User: What surface does the binder cover on this target, an AMIN domain-containing protein from the Bacteroidota/Chlorobiota group?

Expert: Mainly a stretch of beta strands and their connecting loops. The structures here are modeled, so every effect on binding is a prediction rather than a measurement.

User: The target sequence is: MTISAPWRHSWFHSVVALALWASTVGLAGCSGPASALRGGVADILMEEATNGLLIRLVGAGGNRESVSVIRSPRNWLLVTINDADVDLSRIRTLKPAGRVTKVDITLFETAVQVGFRFSEPISSFEIVEDRPRNDLLVSVFLGSQ

The starting binder, a 63-residue minibinder, is: MSEEERKQLRKEFQEDLPKFEALLKDKDKGAAKKFFQKLYDKYGKKDPEIFQEFMQKYYDKLF

Here is the predicted structure of the unmutated complex.
């Protein structure tokens, strides 16, 4: 067995021409969300996991005390974000996908609540900080209790 | 908040619950949802435990 495997020389696919085209589109979208400055929530993402779902609160790494998570009957998980900036234009793009059958957003005077209804029972959940990305994670475990 | 203030707040919340339940019974979900939001704004910041119990009981009936 030899270690002389040349590194992957196949990545010089010519992206330059397409990049120039994409550059003009990128210039049109230069204003991004700024809600992460004070520990706000810039976006909410759903990432599939082996035994459930990972809900990522983008930019919320320092806001664990502002976030509460509770379960409600009929497989609802309620994520409430208190006293923090929330980019509603991004969060309103959340749609049901996979094991999440319904997503609902409720606005309060000083809070935003996002409900996630699952197709199966929630066995447990935990809230974890992703410090390198400054995100907050809600790890949801689905299936038999 | 003092223990007496917390007891008074819970009493006021219990007095508001029948009004909310009447809206649910009339199947006016729009009005019930607005009343739910008012209950959160009135009680939820002062005593989060009241609103946790409320959400655990009624959320699925609104959505």
């Amino acid at each position: 067995m030899t270690i002389s495997a040349p590194w992957r020389h196949s990545w010089f696919h010519s992206v330059v021409a397409l990049a120039l085209w994409a550059s003009t589109v990128g210039l049109a979208g230069c204003s991004g969300p700024a809600s992460a400055l004070r520990g706000g929530v810039a976006d909410i993402l759903m990432e599939e996991a082996t035994n459930g779902l990972l809900i990522r609160l983008v930019g919320a790494g320092g806001n664990r005390e502002s976030v509460s998570v509770i379960r409600s009957p009929r497989n609802w998980l309620l994520v409430t974000i208190n006293d923090a900036d929330v980019d509603l234009s991004r969060i309103r793009t959340l749609k049901p996908a996979g094991r999440v059958t319904k997503v609902d957003i409720t606005l309060f005077e000083t809070a935003v609540q996002v409900g996630f209804r699952f197709s199966e029972p929630i066995s447990s959940f935990e809230i974890v900080e992703d410090r390198p990305r400054n995100d907050l994670l809600v790890s949801v475990f689905l299936g038999s209790q | 908040m003092s223990e007496e203030e917390r007891k008074q707040l819970r009493k006021e919340f219990q007095e508001d619950l029948p009004k909310f339940e009447a809206l649910l019974k009339d199947k006016d979900k729009g009005a019930a949802k607005k009343f739910f939001q008012k209950l959160y704004d009135k009680y939820g910041k002062k005593d989060p435990e009241i609103f946790q119990e409320f959400m655990q009981k009624y959320y699925d009936k609104l959505f």

Would Y59L+D60N+F63L, in the binder's third helix and tail, hurt how it sticks to the target?

Expert: The start has no reliable docked position, so the original residues have no known partners. Yes, it's predicted to hurt. This design also fails to settle, so no contact explains the loss, and the start remains the running best.

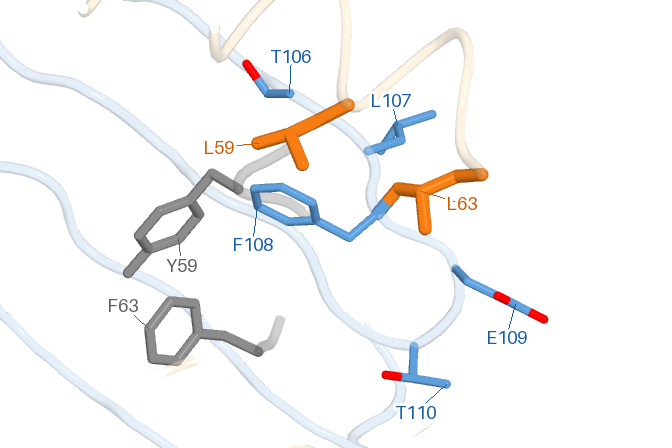
Y59L and F63L near target T106, F108 and E109, with old side chains gray, new ones orange and target residues blue. Dashes in these pictures mark polar contacts in a single prediction; the text goes by what most predictions agree on, which may be fewer bonds.

User: Indicate whether K45I+Y59V+F63L, which reaches into the second helix, raises, lowers or preserves binding.

Expert: It lowers predicted binding. A charge and two aromatic rings give way to aliphatic side chains, but without a trustworthy pose the cause is unclear.

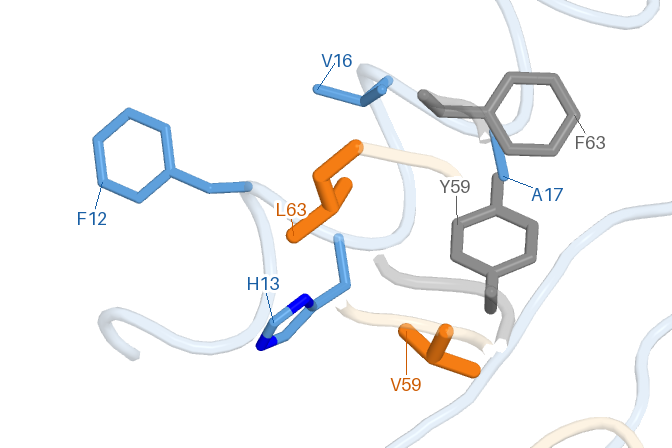
F63L and Y59V with target F12, H13, V16 and A17.

User: Does D41S+Y59L+D60I, removing an acid from each of the second and third helices along with the tyrosine, weaken the interaction?

Expert: Yes, the modeled interaction weakens. The binder's placement is still uncertain, so I can't blame any one substitution.

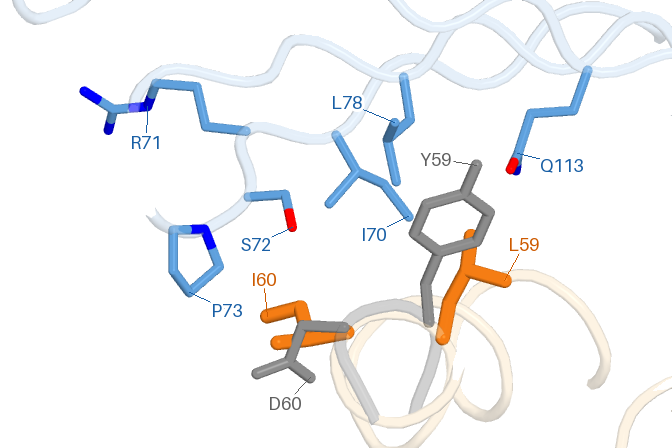
Y59L and D60I with target I70, S72, P73 and L78.

User: Gain, loss or no change from D41W+D60A, which leaves Y59 alone?

Expert: A predicted loss. Trading these aspartates for a large ring and a methyl group yields no dependable interface.

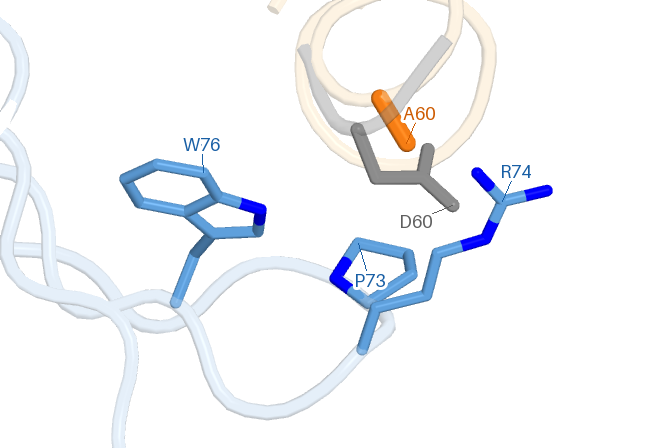
D60A with target P73, R74 and W76.

User: I'm curious whether D41G+K45H+Q52Y+D60F, across the same two helices, is expected to leave the target bound more firmly than the running best does.

Expert: No, less firmly, by prediction. Glycine can destabilize a helix, but that is only a guess, since the docking remains unresolved.

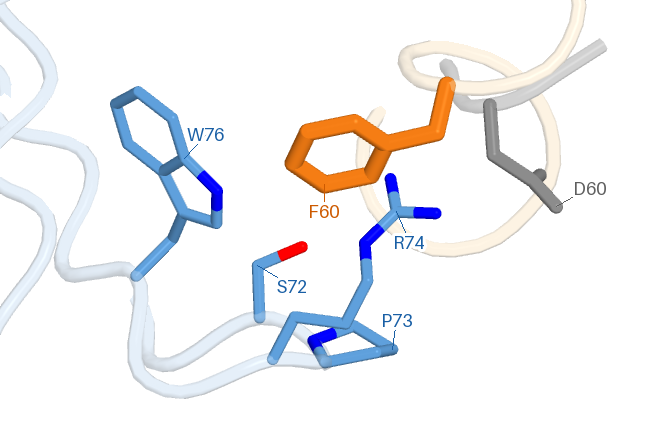
D60F with target S72, P73, R74 and W76.

User: Would Q37D in the second helix plus F51S in the third hurt binding?

Expert: Yes, it's expected to hurt. Losing the phenylalanine might loosen the binder's own core, though there are no credible contacts to judge by.

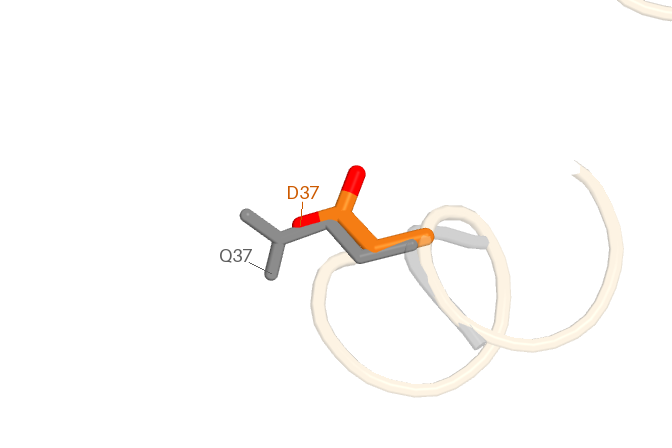
Q37D, with no target residue close enough to draw.

User: Does D41W+Q56M, making both of those helices more hydrophobic, raise, lower or preserve binding?

Expert: It lowers computed binding. The added nonpolar surface finds no definite site, and the start is still the running best.

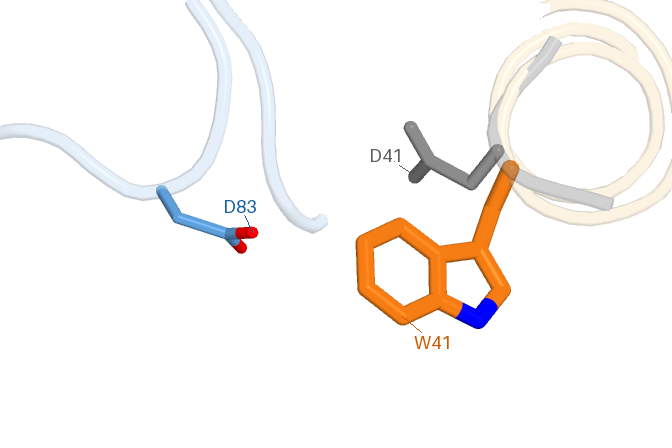
D41W with target D83.

User: Does Q14D+F36Y+K57E, one substitution in each helix, weaken the interaction?

Expert: No, the predicted interaction tightens greatly, and this becomes the running best. The binder now has a defined pose. Its Y36 rests against target T106 and F108 and hydrogen-bonds to Q113, while D14 and E57 make no lasting contact with the target.

Tyrosine keeps phenylalanine's ring and adds a hydroxyl, which plausibly fixes the binder's position on the strands. The two new acids could also help indirectly, so F36Y can't take sole credit.

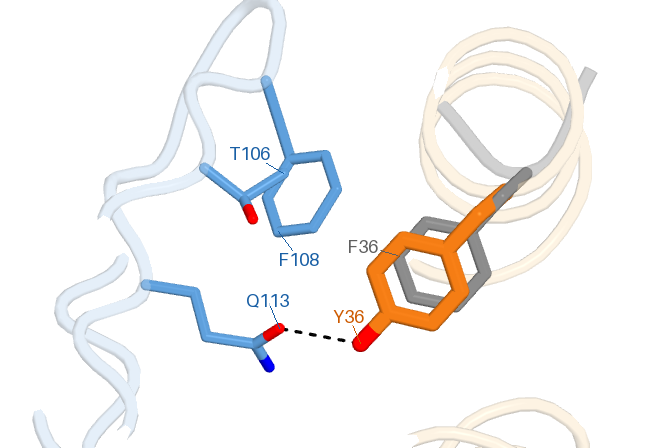
F36Y with target T106, F108 and Q113.

User: In that pose, binder D41 lies against target E109 and hydrogen-bonds to its backbone despite their shared charge, while binder Q56 leans on I70. Gain, loss or no change from D41M+Q56K?

Expert: A large predicted loss, and the defined pose disappears. Methionine removes the charge repulsion but cannot replace aspartate's hydrogen bond, and lysine puts a charge near the nonpolar I70. Either might contribute.

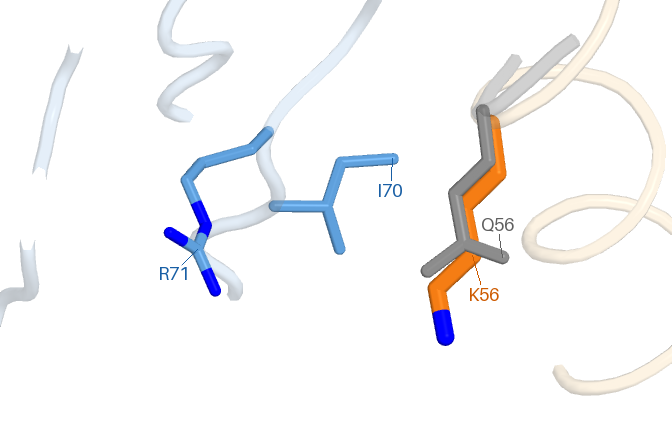
Q56K with target I70 and R71.

User: Is Q37M+K45H+M55L+Q56I predicted to hold the target more firmly than the running best does? Binder Q37 meets target T106 and F108 and hydrogen-bonds to the L107 backbone, and K45 touches T110. M55 covers I70 and L78, with a backbone hydrogen bond to S72, and Q56 sits on I70.

Expert: No, far less firmly in the prediction, with no reliable placement left. Methionine lacks the amide that lets Q37 pair with a strand's backbone, and branched side chains may fit poorly around I70. These possibilities can't be separated.

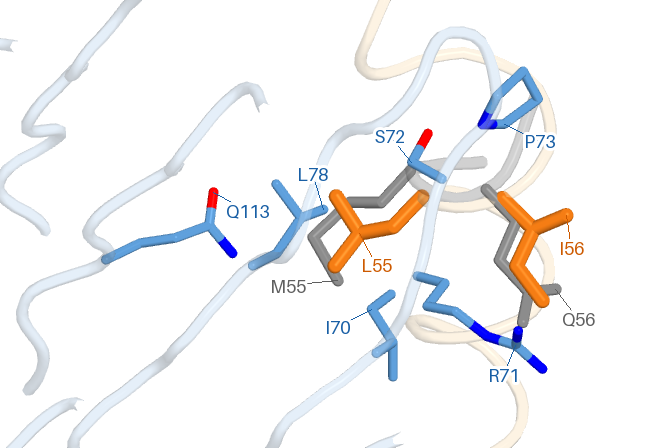
M55L and Q56I with target I70, S72, L78 and Q113.

User: Would D41N+Q56A+Y59H hurt binding? Besides the D41 contact with E109 and the Q56 contact with I70, it alters binder Y59, which nestles against target S72, W76 and L78 and hydrogen-bonds to D104.

Expert: Yes, it's predicted to hurt badly, and the docking becomes uncertain again. Histidine is smaller and more polar than tyrosine, so it may fail to cover W76 and L78 while reaching D104. Alanine also offers I70 less surface.

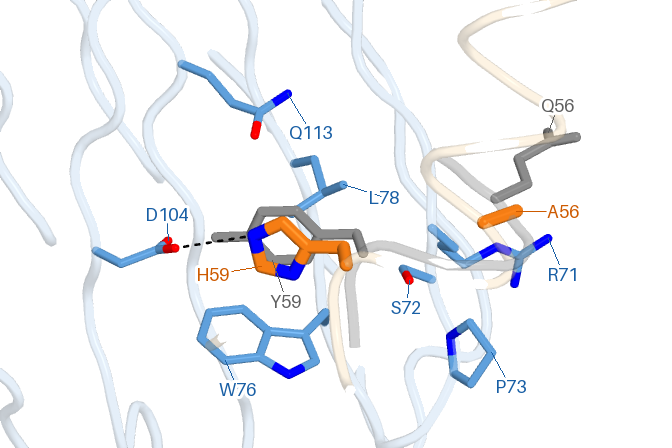
Y59H and Q56A with target S72, W76, L78 and D104.

User: Indicate whether Q37T+D41E+Q52N+Q56E raises, lowers or preserves binding. Binder Q52 only grazes target S68 and I70, while Q37, D41 and Q56 have the partners already described.

Expert: It lowers predicted binding sharply, though a pose survives. Binder T37 keeps F108 but loses T106 and the L107 backbone bond. E41 retains the contacts with E109, N52 brushes I70, and E56 only skims I70 through P73.

Elsewhere, binder K45 gains a hydrogen bond to T110, but K33 loses its hold on I105 and T106, and Y59 slips off S72. Threonine is probably too short to do glutamine's job, and the loosening seems to spread across both helices, though no single cause is isolated.

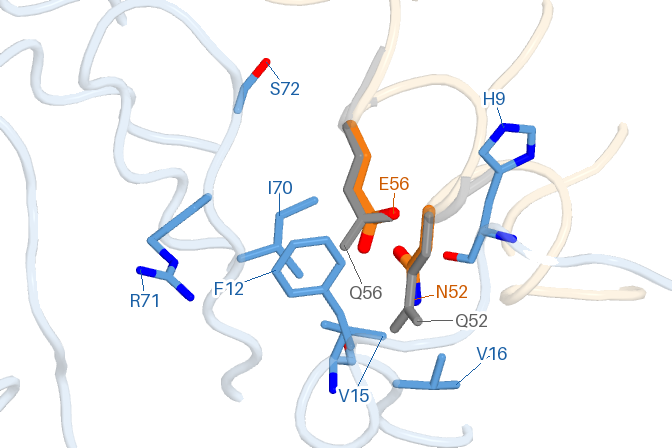
Q56E and Q52N with target F12, V15, I70, R71 and S72.

User: Does K33E+F63Y weaken the interaction? Binder K33 forms a salt bridge with target D104, hydrogen-bonds to the I105 backbone and touches T106. The terminal F63 lies against W76, K102 and D104.

Expert: Yes, the modeled interaction weakens drastically, and the binder has no clear position. The likeliest reason is that glutamate turns attraction to D104 into repulsion, although the new hydroxyl at position 63 may matter too.

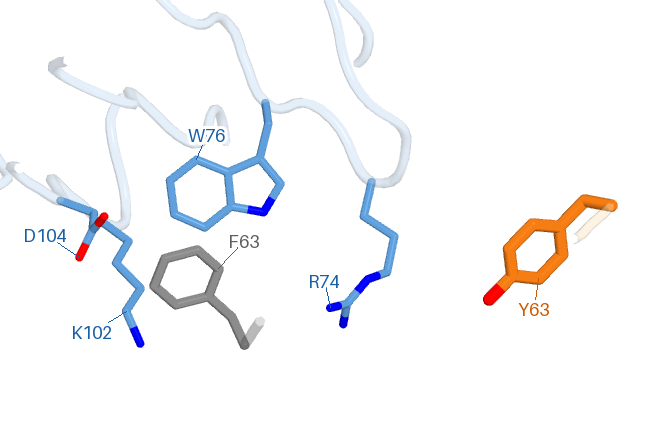
F63Y with target R74, W76, K102 and D104.

User: Gain, loss or no change from Y40F+E53A? Binder Y40, in the second helix, hydrogen-bonds to target N82 and rests on F108 and A111. E53, in the third, has no persistent target partner.

Expert: A predicted gain, giving a new running best. F40 gives up the N82 bond, keeps F108 and A111, and adds T80. A53 stays out of contact. Binder Q56 picks up a backbone hydrogen bond to S72, while M55 loses L78.

A plain ring may sit better in this largely nonpolar patch, and alanine may steady its helix. Either could explain the gain.

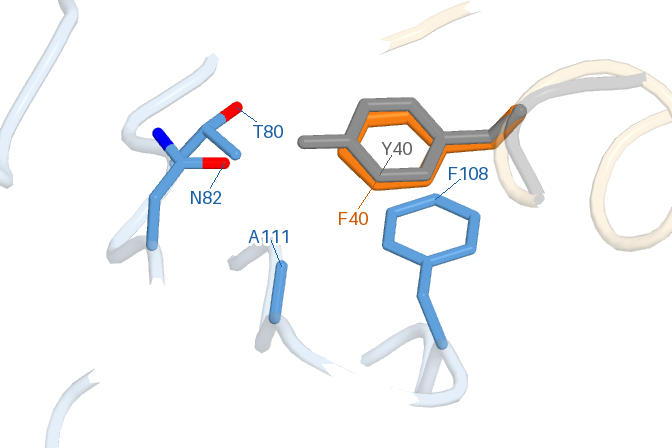
Y40F with target T80, N82, F108 and A111.

User: I'm curious whether E15K+G44A+Q52E+D60S is predicted to bind more firmly than the running best. Binder E15 and G44, in the first and second helices, have no regular target contact, and Q52 skims V15, S68 and I70. D60 touches P73, makes a backbone hydrogen bond to S72 and forms a salt bridge with R74.

Expert: Yes, it's expected to hold more firmly, so all four substitutions carry into the running best. Binder E52 now lies against W21 in a target helix. S60 keeps the S72 and P73 contacts without the salt bridge, which therefore looks dispensable here.

K15 and A44 make no stable target contact, though alanine favors a helix more than glycine does. The gain may come from that stiffening, from the W21 contact, or both.

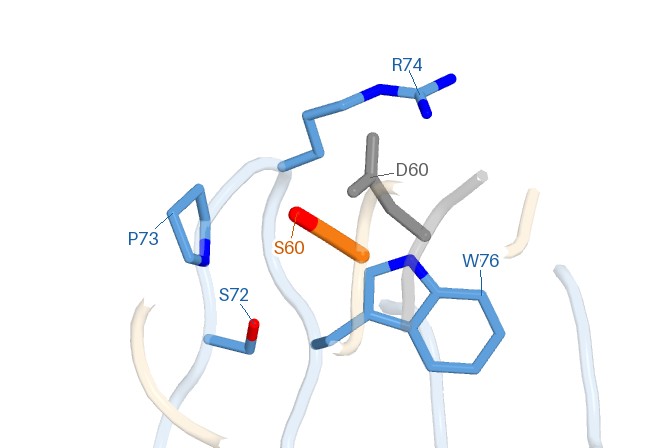
D60S with target S72, P73, R74 and W76.

User: Would D14E+F40M+Q56S+F63N hurt binding? Binder D14 has no steady partner, F40 covers target T80, F108 and A111, Q56 meets I70 and S72, and F63 rests on W76, K102 and D104.

Expert: Yes, it's predicted to hurt severely, leaving no dependable pose. Removing the rings at 40 and 63 probably costs packing at both ends of the interface, and serine has less reach toward I70.

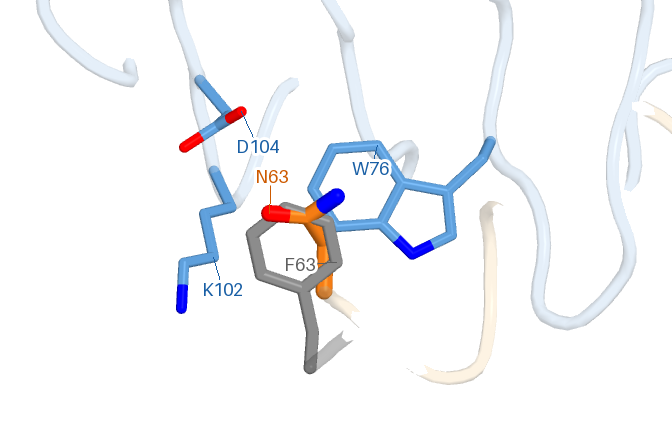
F63N with target W76, K102 and D104.

User: Which design is best overall?

Expert: The one combining Q14D+F36Y+K57E, Y40F+E53A and E15K+G44A+Q52E+D60S. It is predicted to bind far better than the start, through a well-defined interface.

Its sequence is: MSEEERKQLRKEFDKDLPKFEALLKDKDKGAAKKFYQKLFDKYAKKDPEIFEAFMQEYYSKLF

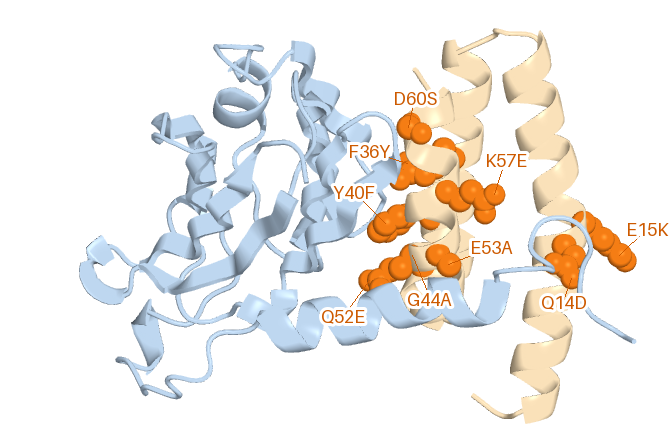
The whole final complex, with the target pale blue, the binder pale orange and side chains that differ from the start as orange spheres.

User: So what does this target want from a binder?

Expert: The predictions favor aromatic rings on its strands, bordered by hydrogen bonds. On the binder's second helix, that means tyrosine at 36 to reach target Q113 and phenylalanine at 40, both against F108. Lysine at 33 pairs with D104, and lysine at 45 meets D83 and T110. Glutamine at 37 and aspartate at 41 bond to the backbone of L107 and E109.

On the third helix and tail, they favor M55 and Q56 over target I70, and the rings of Y59 and F63 against W76 and D104. Binder E52 lies beside W21, and a small serine suffices by P73.

They argue against an acid facing D104, shrinking the rings at 40, 59 or 63, and replacing Q37, D41 or Q56. Every substitution came with others, so these preferences are inferences from groups of changes.